# Engineering a nanobody against a RelE/ParE family toxin

The target was a type II toxin-antitoxin system RelE/ParE family toxin from Bacteroidota.

Target sequence: MKRYTVVVSQTAERELSKLPARTVERIINVLKSLEQNPRPVSCRKLKGYKNLWRFRIGDYRVIYSIDDIILLVDVREAGHRKDIYNKL

Starting nanobody, numbered sequentially along the chain: QVQLQESGGGLVQAGGSLRLSCAASGRTDDIIIMGWFRQAPGKEREFVAAIVLESGNTKYVDSVKGRFTISRDNSKNTVYLEMNSLKPEDTAVYYCGAIDSGYLQSNLLESVAYWGQGTQVTVSS

The predicted pose of the binder on its target:
Amino acid sequence: MKRYTVVVSQTAERELSKLPARTVERIINVLKSLEQNPRPVSCRKLKGYKNLWRFRIGDYRVIYSIDDIILLVDVREAGHRKDIYNKL
Amino acid sequence: QVQLQESGGGLVQAGGSLRLSCAASGRTDDIIIMGWFRQAPGKEREFVAAIVLESGNTKYVDSVKGRFTISRDNSKNTVYLEMNSLKPEDTAVYYCGAIDSGYLQSNLLESVAYWGQGTQVTVSS
């Protein structure tokens, strides 16, 4: 039984603090589920990047990296879909 | 700012053992992985071993599996590399590296944000 460690960057923490509370609750629930499955149905691998994935909650996106050997999910960014990709 | 200080290098005969230490100080709250890398003369720096500080999960380059063990002591912000059955081809400067959250890439070497000064390991035949 594989269990990933999910860590959230300072950048992602700051971005989450700017989002509506209901959206943050939904994002946190998905982040907890990444411990068991880092590639949920709603996720996509970002084209043009070696190791960036995203999931979405409504108009919001969370971008993260995965290492399947050390079992680590590194949450890098979170924000509205219109803004999130400008930071990449 | 994070500072990394390696220790424990030296000269050892083939078949021998050494234990390297790397202590992290400064703003260490965001470090998620620490590891060991090595650079032999005339060669590029290569990944040796890494450990996820929170979980203890580890990764090794194939050439050291079964001979080297990485471990951590989170109360001291320190990681160790126990090197057994050393071979002349293990001769290199060994560097401690640390990876911050938000910077994990597909290649651990490219993910490192902070480096130590290095400690020399020389394995004689």
């Amino acid at each position: 039984m594989k269990r990933y460690t999910v860590v959230v960057s300072q950048t992602a923490e700051r971005e989450l603090s700017k989002l509506p509370a209901r959206t943050v609750e939904r994002i946190i629930n998905v982040l907890k589920s990444l411990e068991q499955n880092p590639r949920p149905v709603s996720c996509r691998k970002l084209k043009g990047y070696k190791n960036l994935w995203r999931f979405r909650i409504g108009d919001y996106r969370v971008i993260y990296s995965i290492d399947d050997i050390i079992l680590l999910v590194d949450v890098r960014e979170a924000g509205h879909r219109k803004d999130i990709y400008n930071k990449l | 700012q994070v500072q990394l200080q390696e220790s424990g290098g030296g000269l050892v005969q083939a078949g021998g053992s050494l234990r390297l230490s790397c202590a992290a100080s400064g703003r260490t709250d965001d470090i998620i992985i620490m590891g060991w890398f090595r650079q032999a003369p005339g060669k590029e720096r290569e990944f040796v071993a890494a450990i996820v500080l929170e979980s203890g999960n580890t990764k090794y380059v194939d050439s050291v599996k079964g001979r080297f063990t990485i471990s951590r002591d989170n109360s001291k912000n320190t990681v160790y590399l126990e090197m057994n059955s050393l071979k002349p081809e293990d001769t290199a400067v060994y560097y401690c590296g640390a990876i911050d959250s938000g910077y994990l890439q597909s290649n651990l070497l490219e993910s490192v944000a902070y480096w130590g000064q290095g400690t020399q390991v020389t394995v004689s035949s």

All structures and effects described here came from computation, not from experiment.

## Contacts across the three CDRs

Step 1 made the swaps V52M+L104I. In CDR2, V52 rested against target I70. In CDR3, L104 lay against target S65 and D74, and its backbone hydrogen-bonded to both and to target R76. The variant showed poorer predicted binding than the starting design, which remained the incumbent, or best design so far. No reliable bound structure emerged. The longer methionine may have crowded its site, or the β-branched isoleucine may have strained the bonded backbone.

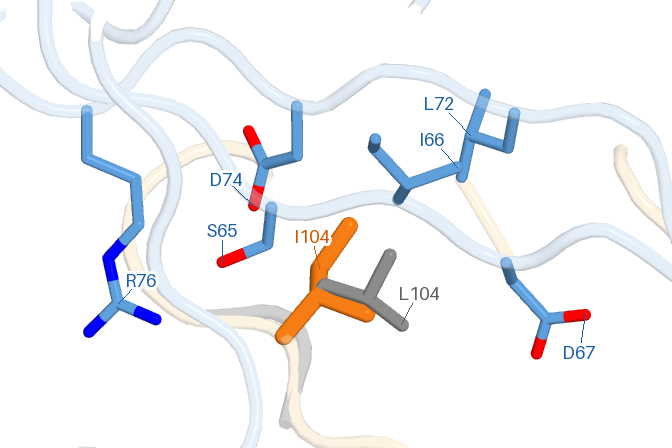
L104I is shown with the variant laid onto the earlier design's pose, the old side chain in gray, the new one in orange and target residues, including S65, D74 and R76, in blue. Throughout, dashed lines are the polar contacts of just the one model drawn; a bond that most other predictions lack is treated as absent in the text.

Step 2 tried Y103E+L108V in CDR3. Y103 hydrogen-bonded through its backbone to target D74, while L108 only grazed target D67. This binder was predicted to be looser than the incumbent, and its placement was uncertain. A glutamate near target D74 could have brought like charges together, although its effect could not be separated from that of L108V.

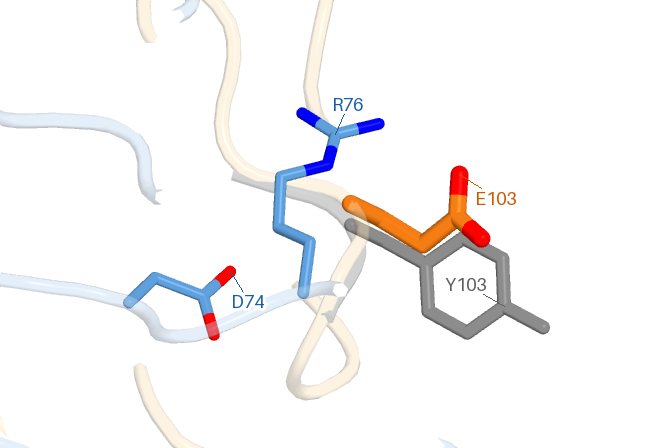
Y103E is shown beside target D74 and R76.

Step 3 combined I32M+S55A. In CDR1, I32 sat against target V7 and L72, and in CDR2, S55 had marginal contact with target T5 and I70. The pair was predicted to weaken binding and gave no dependable pose. Flexible methionine may have suited this aliphatic patch less well than the more rigid isoleucine, but the lost serine hydroxyl could also have mattered.

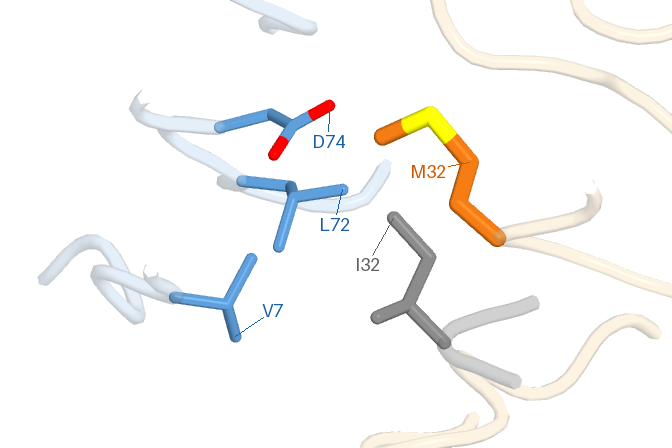
I32M is shown with target V7, L72 and D74.

Step 4 was S101P, at a CDR3 serine that touched target S9. The swap was classed as lowering predicted affinity, so the starting design stayed in place. The new contacts could not be established. Proline removes the backbone NH and restricts rotation, which might have distorted the adjoining binder residues G102 to L104, whose backbone bonded to the target.

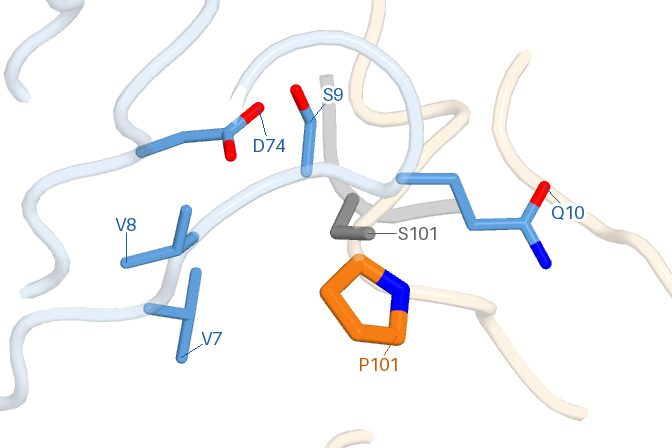
S101P is shown with target V7 through Q10 and D74.

## Polar contacts and the target's I69–I70 loop

Step 5 introduced D30N+S106D. In CDR1, D30 touched and hydrogen-bonded to target Q10, while in CDR3, S106 merely brushed target K50 and N51. The variant showed better predicted binding and became the incumbent, carrying both swaps forward. N30 preserved the interactions with target Q10, as an amide can do without a charge, and D106 now settled against target K50. Attraction between carboxylate and lysine was a plausible source of the gain, though neither swap was tested alone.

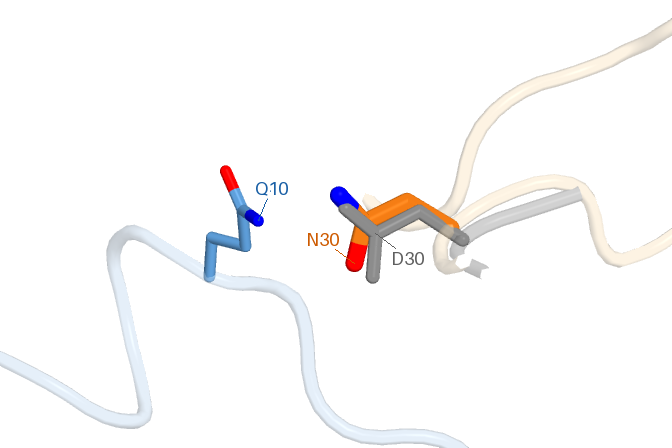
D30N is shown next to target Q10.

Step 6 tested K59L in CDR2, where the lysine lay across target I69 and I70. The modelled binding was looser than the incumbent's, and the swap was dropped. L59 still touched both isoleucines, but binder N57 no longer packed against target I70, nor binder L104 against target S65. Lysine's methylene chain can itself cover a hydrophobic surface, and the branched leucine may have shifted the binder enough to cost contacts elsewhere.

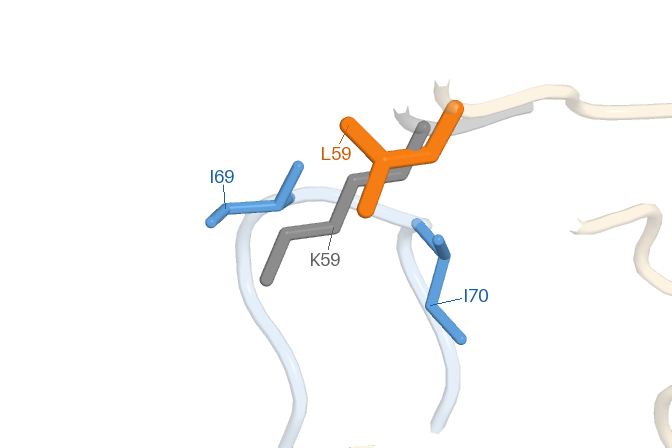
K59L is shown with target I69 and I70.

## Along the target's strands and beside I70

Step 7 made S101A, again replacing the serine that touched target S9. The swap was predicted to strengthen binding and joined D30N+S106D in the incumbent. A101 kept the contact with target S9, while binder I32 lost its contact with target L72, so the contacts did not explain the gain. Alanine may have spared the cost of burying a hydroxyl, while staying small and retaining the backbone NH that proline lacked.

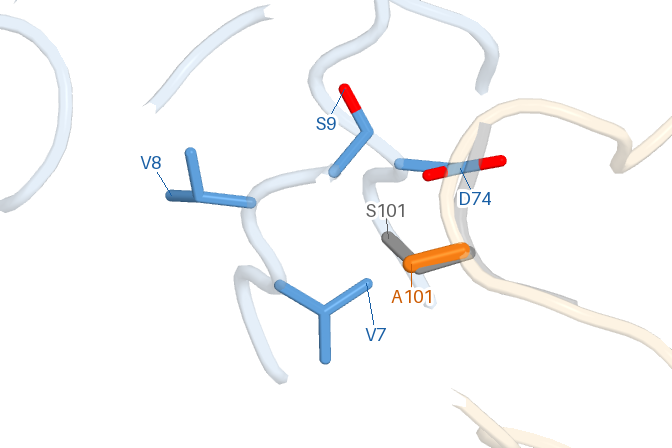
S101A is shown with target V7, V8, S9 and D74.

Step 8 examined Y103T, at the tyrosine whose backbone bonded to target D74. It was rated as sharply lowering predicted affinity, and no trustworthy complex was obtained. Although the bond belonged to the main chain, the side chain evidently mattered. A short, β-branched residue may have favored a different loop conformation.

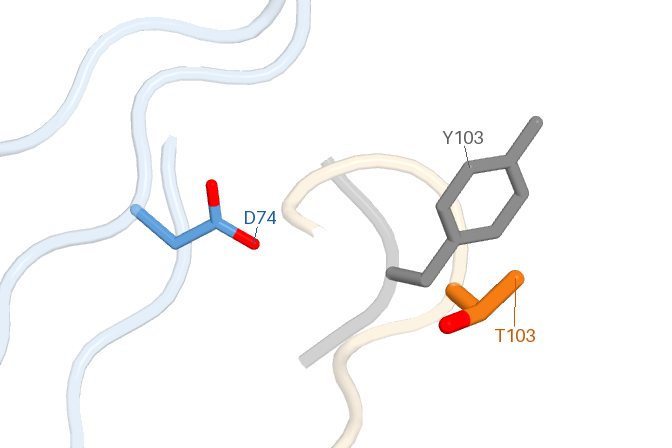
Y103T is shown near target D74, with the variant laid onto the earlier design's pose.

Step 9 made N57T in CDR2. The asparagine leaned on target I70 and hydrogen-bonded to its backbone. The variant showed much poorer predicted binding and could not be positioned with confidence. Threonine is also polar, but its hydroxyl probably could not reproduce the reach and geometry of the amide.

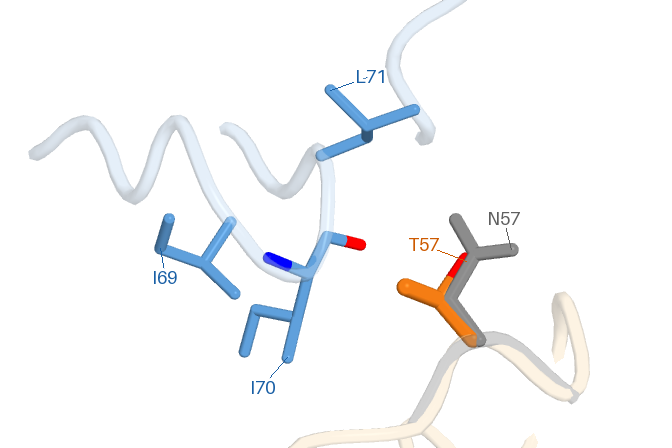
N57T is shown with target I69, I70 and L71, overlaid on the earlier design's pose.

## CDR3 around target D74

Step 10 paired A101N+Y103H, altering the alanine against target S9 and the tyrosine bonded through its backbone to target D74. The binder was expected to be far looser than the incumbent, and its binding mode was unresolved. Asparagine may have been too large for a site that accepted serine and alanine, or histidine may have failed to support the loop.

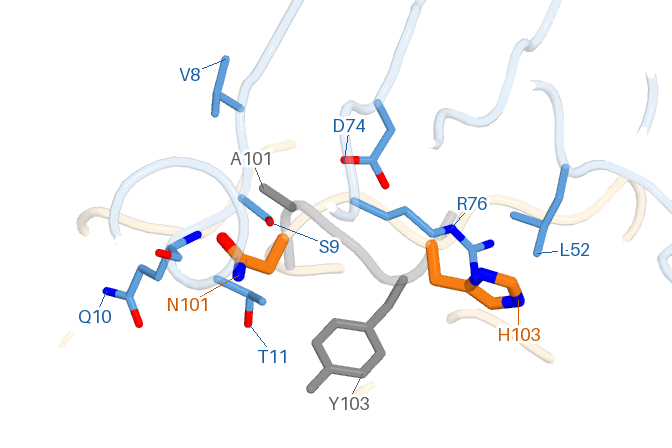
A101N+Y103H is shown on the earlier design's pose, with target residues including S9, Q10, D74 and R76.

Step 11 tried Y103S+D106V. Y103 made its backbone bond to target D74, and in the current incumbent's model D106 touched and hydrogen-bonded to target N51. The pair was predicted to weaken binding greatly, leaving no reliable view of the contacts. Valine's side chain cannot form hydrogen bonds, and serine, like threonine earlier, shortened binder position 103. Either change could have accounted for the loss.

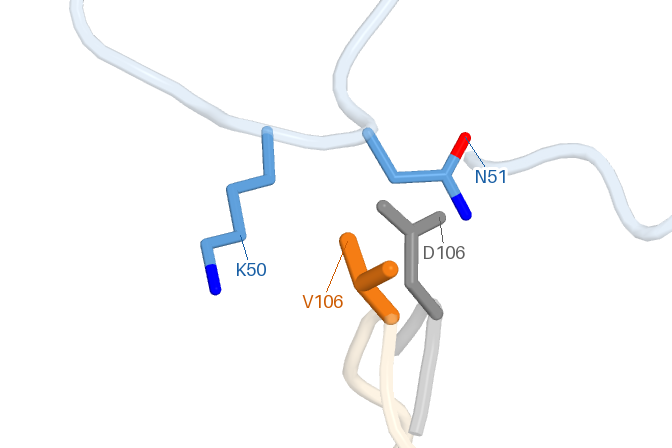
D106V is shown beside target K50 and N51, overlaid on the earlier design's pose.

Step 12 was L104K. In the incumbent, the leucine nestled against target S65, L72 and D74, with backbone hydrogen bonds to target S65, D74 and R76. The swap was classed as strongly lowering predicted affinity, and no convincing pose was found. Despite the nearby acidic target D74, the site appeared to favor a compact nonpolar side chain, perhaps because a charged amine is costly to take out of water.

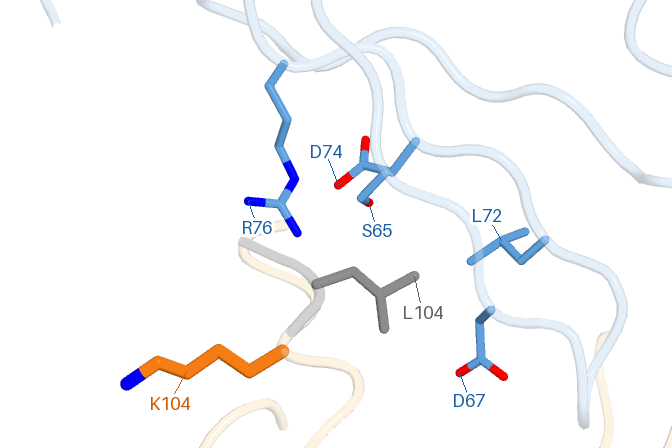
L104K is shown among target S65, D67, L72, D74 and R76.

## The hydrophobic surface at target I70 and L72

Step 13 combined I33K+K59D. In CDR1, I33 covered target I70 and L72, while K59 lay over target I69 and I70. The variant showed far poorer computed binding and had no well-defined placement. Both swaps plausibly mismatched this nonpolar surface, since one introduced a charge and the other exchanged a long aliphatic stem for a short acidic group.

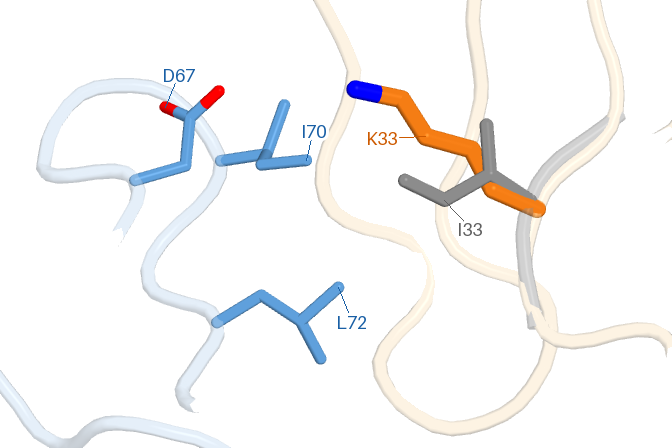
I33K is shown with target D67, I70 and L72, laid onto the earlier design's pose.

Step 14 tested L104F, replacing the leucine that touched target S65, L72 and D74 and bonded through its backbone to target S65, D74 and R76. The binder was predicted to be much looser than the incumbent. F104 reached target D67, I70, L72 and D74, but kept a backbone bond only to D74, and binder I33 lost contact with target L72. The bulky ring seemed to gain its new contacts by displacing the backbone and a neighboring side chain, suggesting that fit mattered more here than added hydrophobic area.

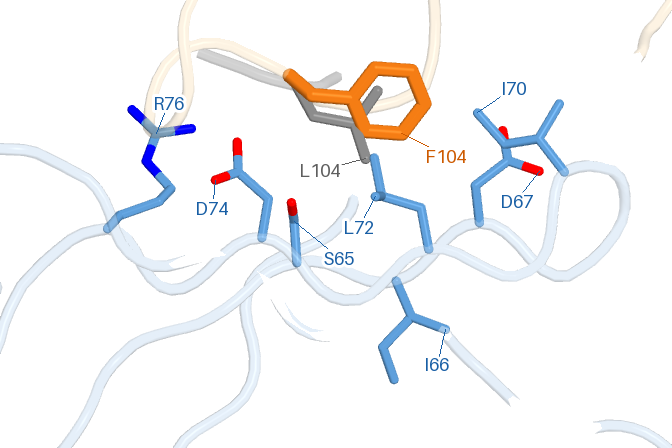
L104F is shown with target residues including S65, D67, I70, L72 and D74.

Step 15 made I33T+L104H. Both original residues touched target L72, with I33 also against target I70 and L104 against target S65 and D74. The pair was predicted to weaken binding severely, and the resulting contacts were uncertain. Two more polar side chains probably covered the hydrophobic surface less well, and histidine's ring may have shared phenylalanine's problem of shape.

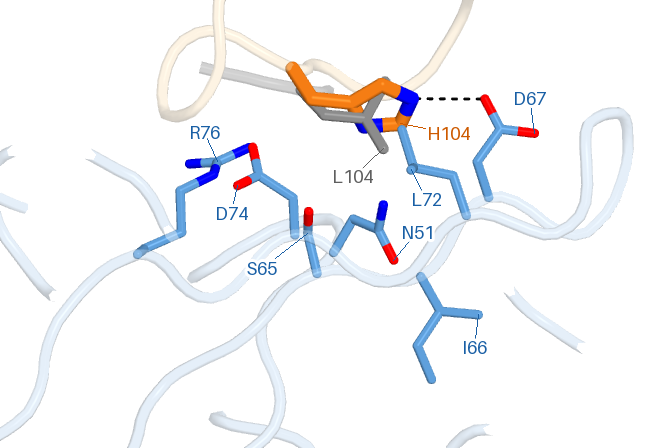
L104H is shown with target residues including S65, D67, L72, D74 and R76.

## The contacts at target T5 and D74

Step 16 introduced E54K+Y103K. In CDR2, E54 rested on target T5, and Y103 made its backbone bond to target D74. The variant was rated as greatly enhancing predicted affinity and became the incumbent. K54 still touched target T5 and K103 kept the backbone bond, so these contacts offered no explanation. The added positive charge may have complemented acidic target residues such as D74, and lysine's long stem may have substituted for tyrosine in a way that threonine could not. Neither swap could be credited individually.

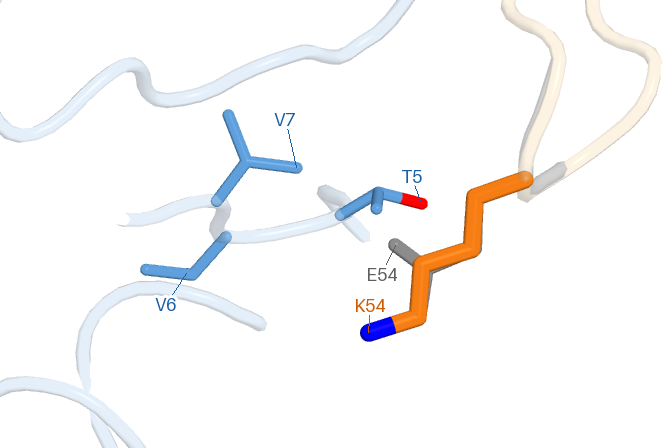
E54K is shown beside target T5, V6 and V7.

## The interface as a whole

The best design carried D30N+E54K+S101A+Y103K+S106D. It was predicted to bind far better than the starting nanobody, and its interface was modelled with confidence.

Final sequence: QVQLQESGGGLVQAGGSLRLSCAASGRTDNIIIMGWFRQAPGKEREFVAAIVLKSGNTKYVDSVKGRFTISRDNSKNTVYLEMNSLKPEDTAVYYCGAIDAGKLQDNLLESVAYWGQGTQVTVSS

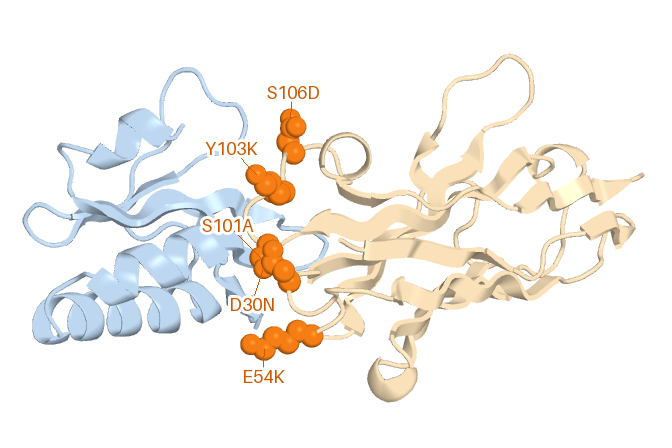
The whole final complex is shown with the target in pale blue, the binder in pale orange and the side chains that differ from the start as orange spheres.

The predictions favored a binder whose backbone at positions 102 to 104 hydrogen-bonded to the target's strands around S65, D74 and R76. This arrangement fared best with a small alanine at binder position 101 and leucine at 104. Position 103 accepted tyrosine or, together with E54K, lysine, and that lysine pair accompanied the largest predicted gain.

The predictions also favored keeping the cover over target V7, I69, I70 and L72. It came from the binder's aliphatic I32, I33 and V52, the long chain of K59, and N57, whose amide could reach the target backbone. Among the polar contacts, binder N30 near target Q10 and an acidic D106 near target K50 and N51 were favored as a pair.

The clearest choices to avoid, each predicted to weaken binding on its own, were proline at binder position 101, threonine at 57 or 103, leucine at 59, and lysine or phenylalanine at 104. Polar or charged residues at 33, and glutamate, histidine or serine at 103, were also disfavored, though only in combination with other swaps.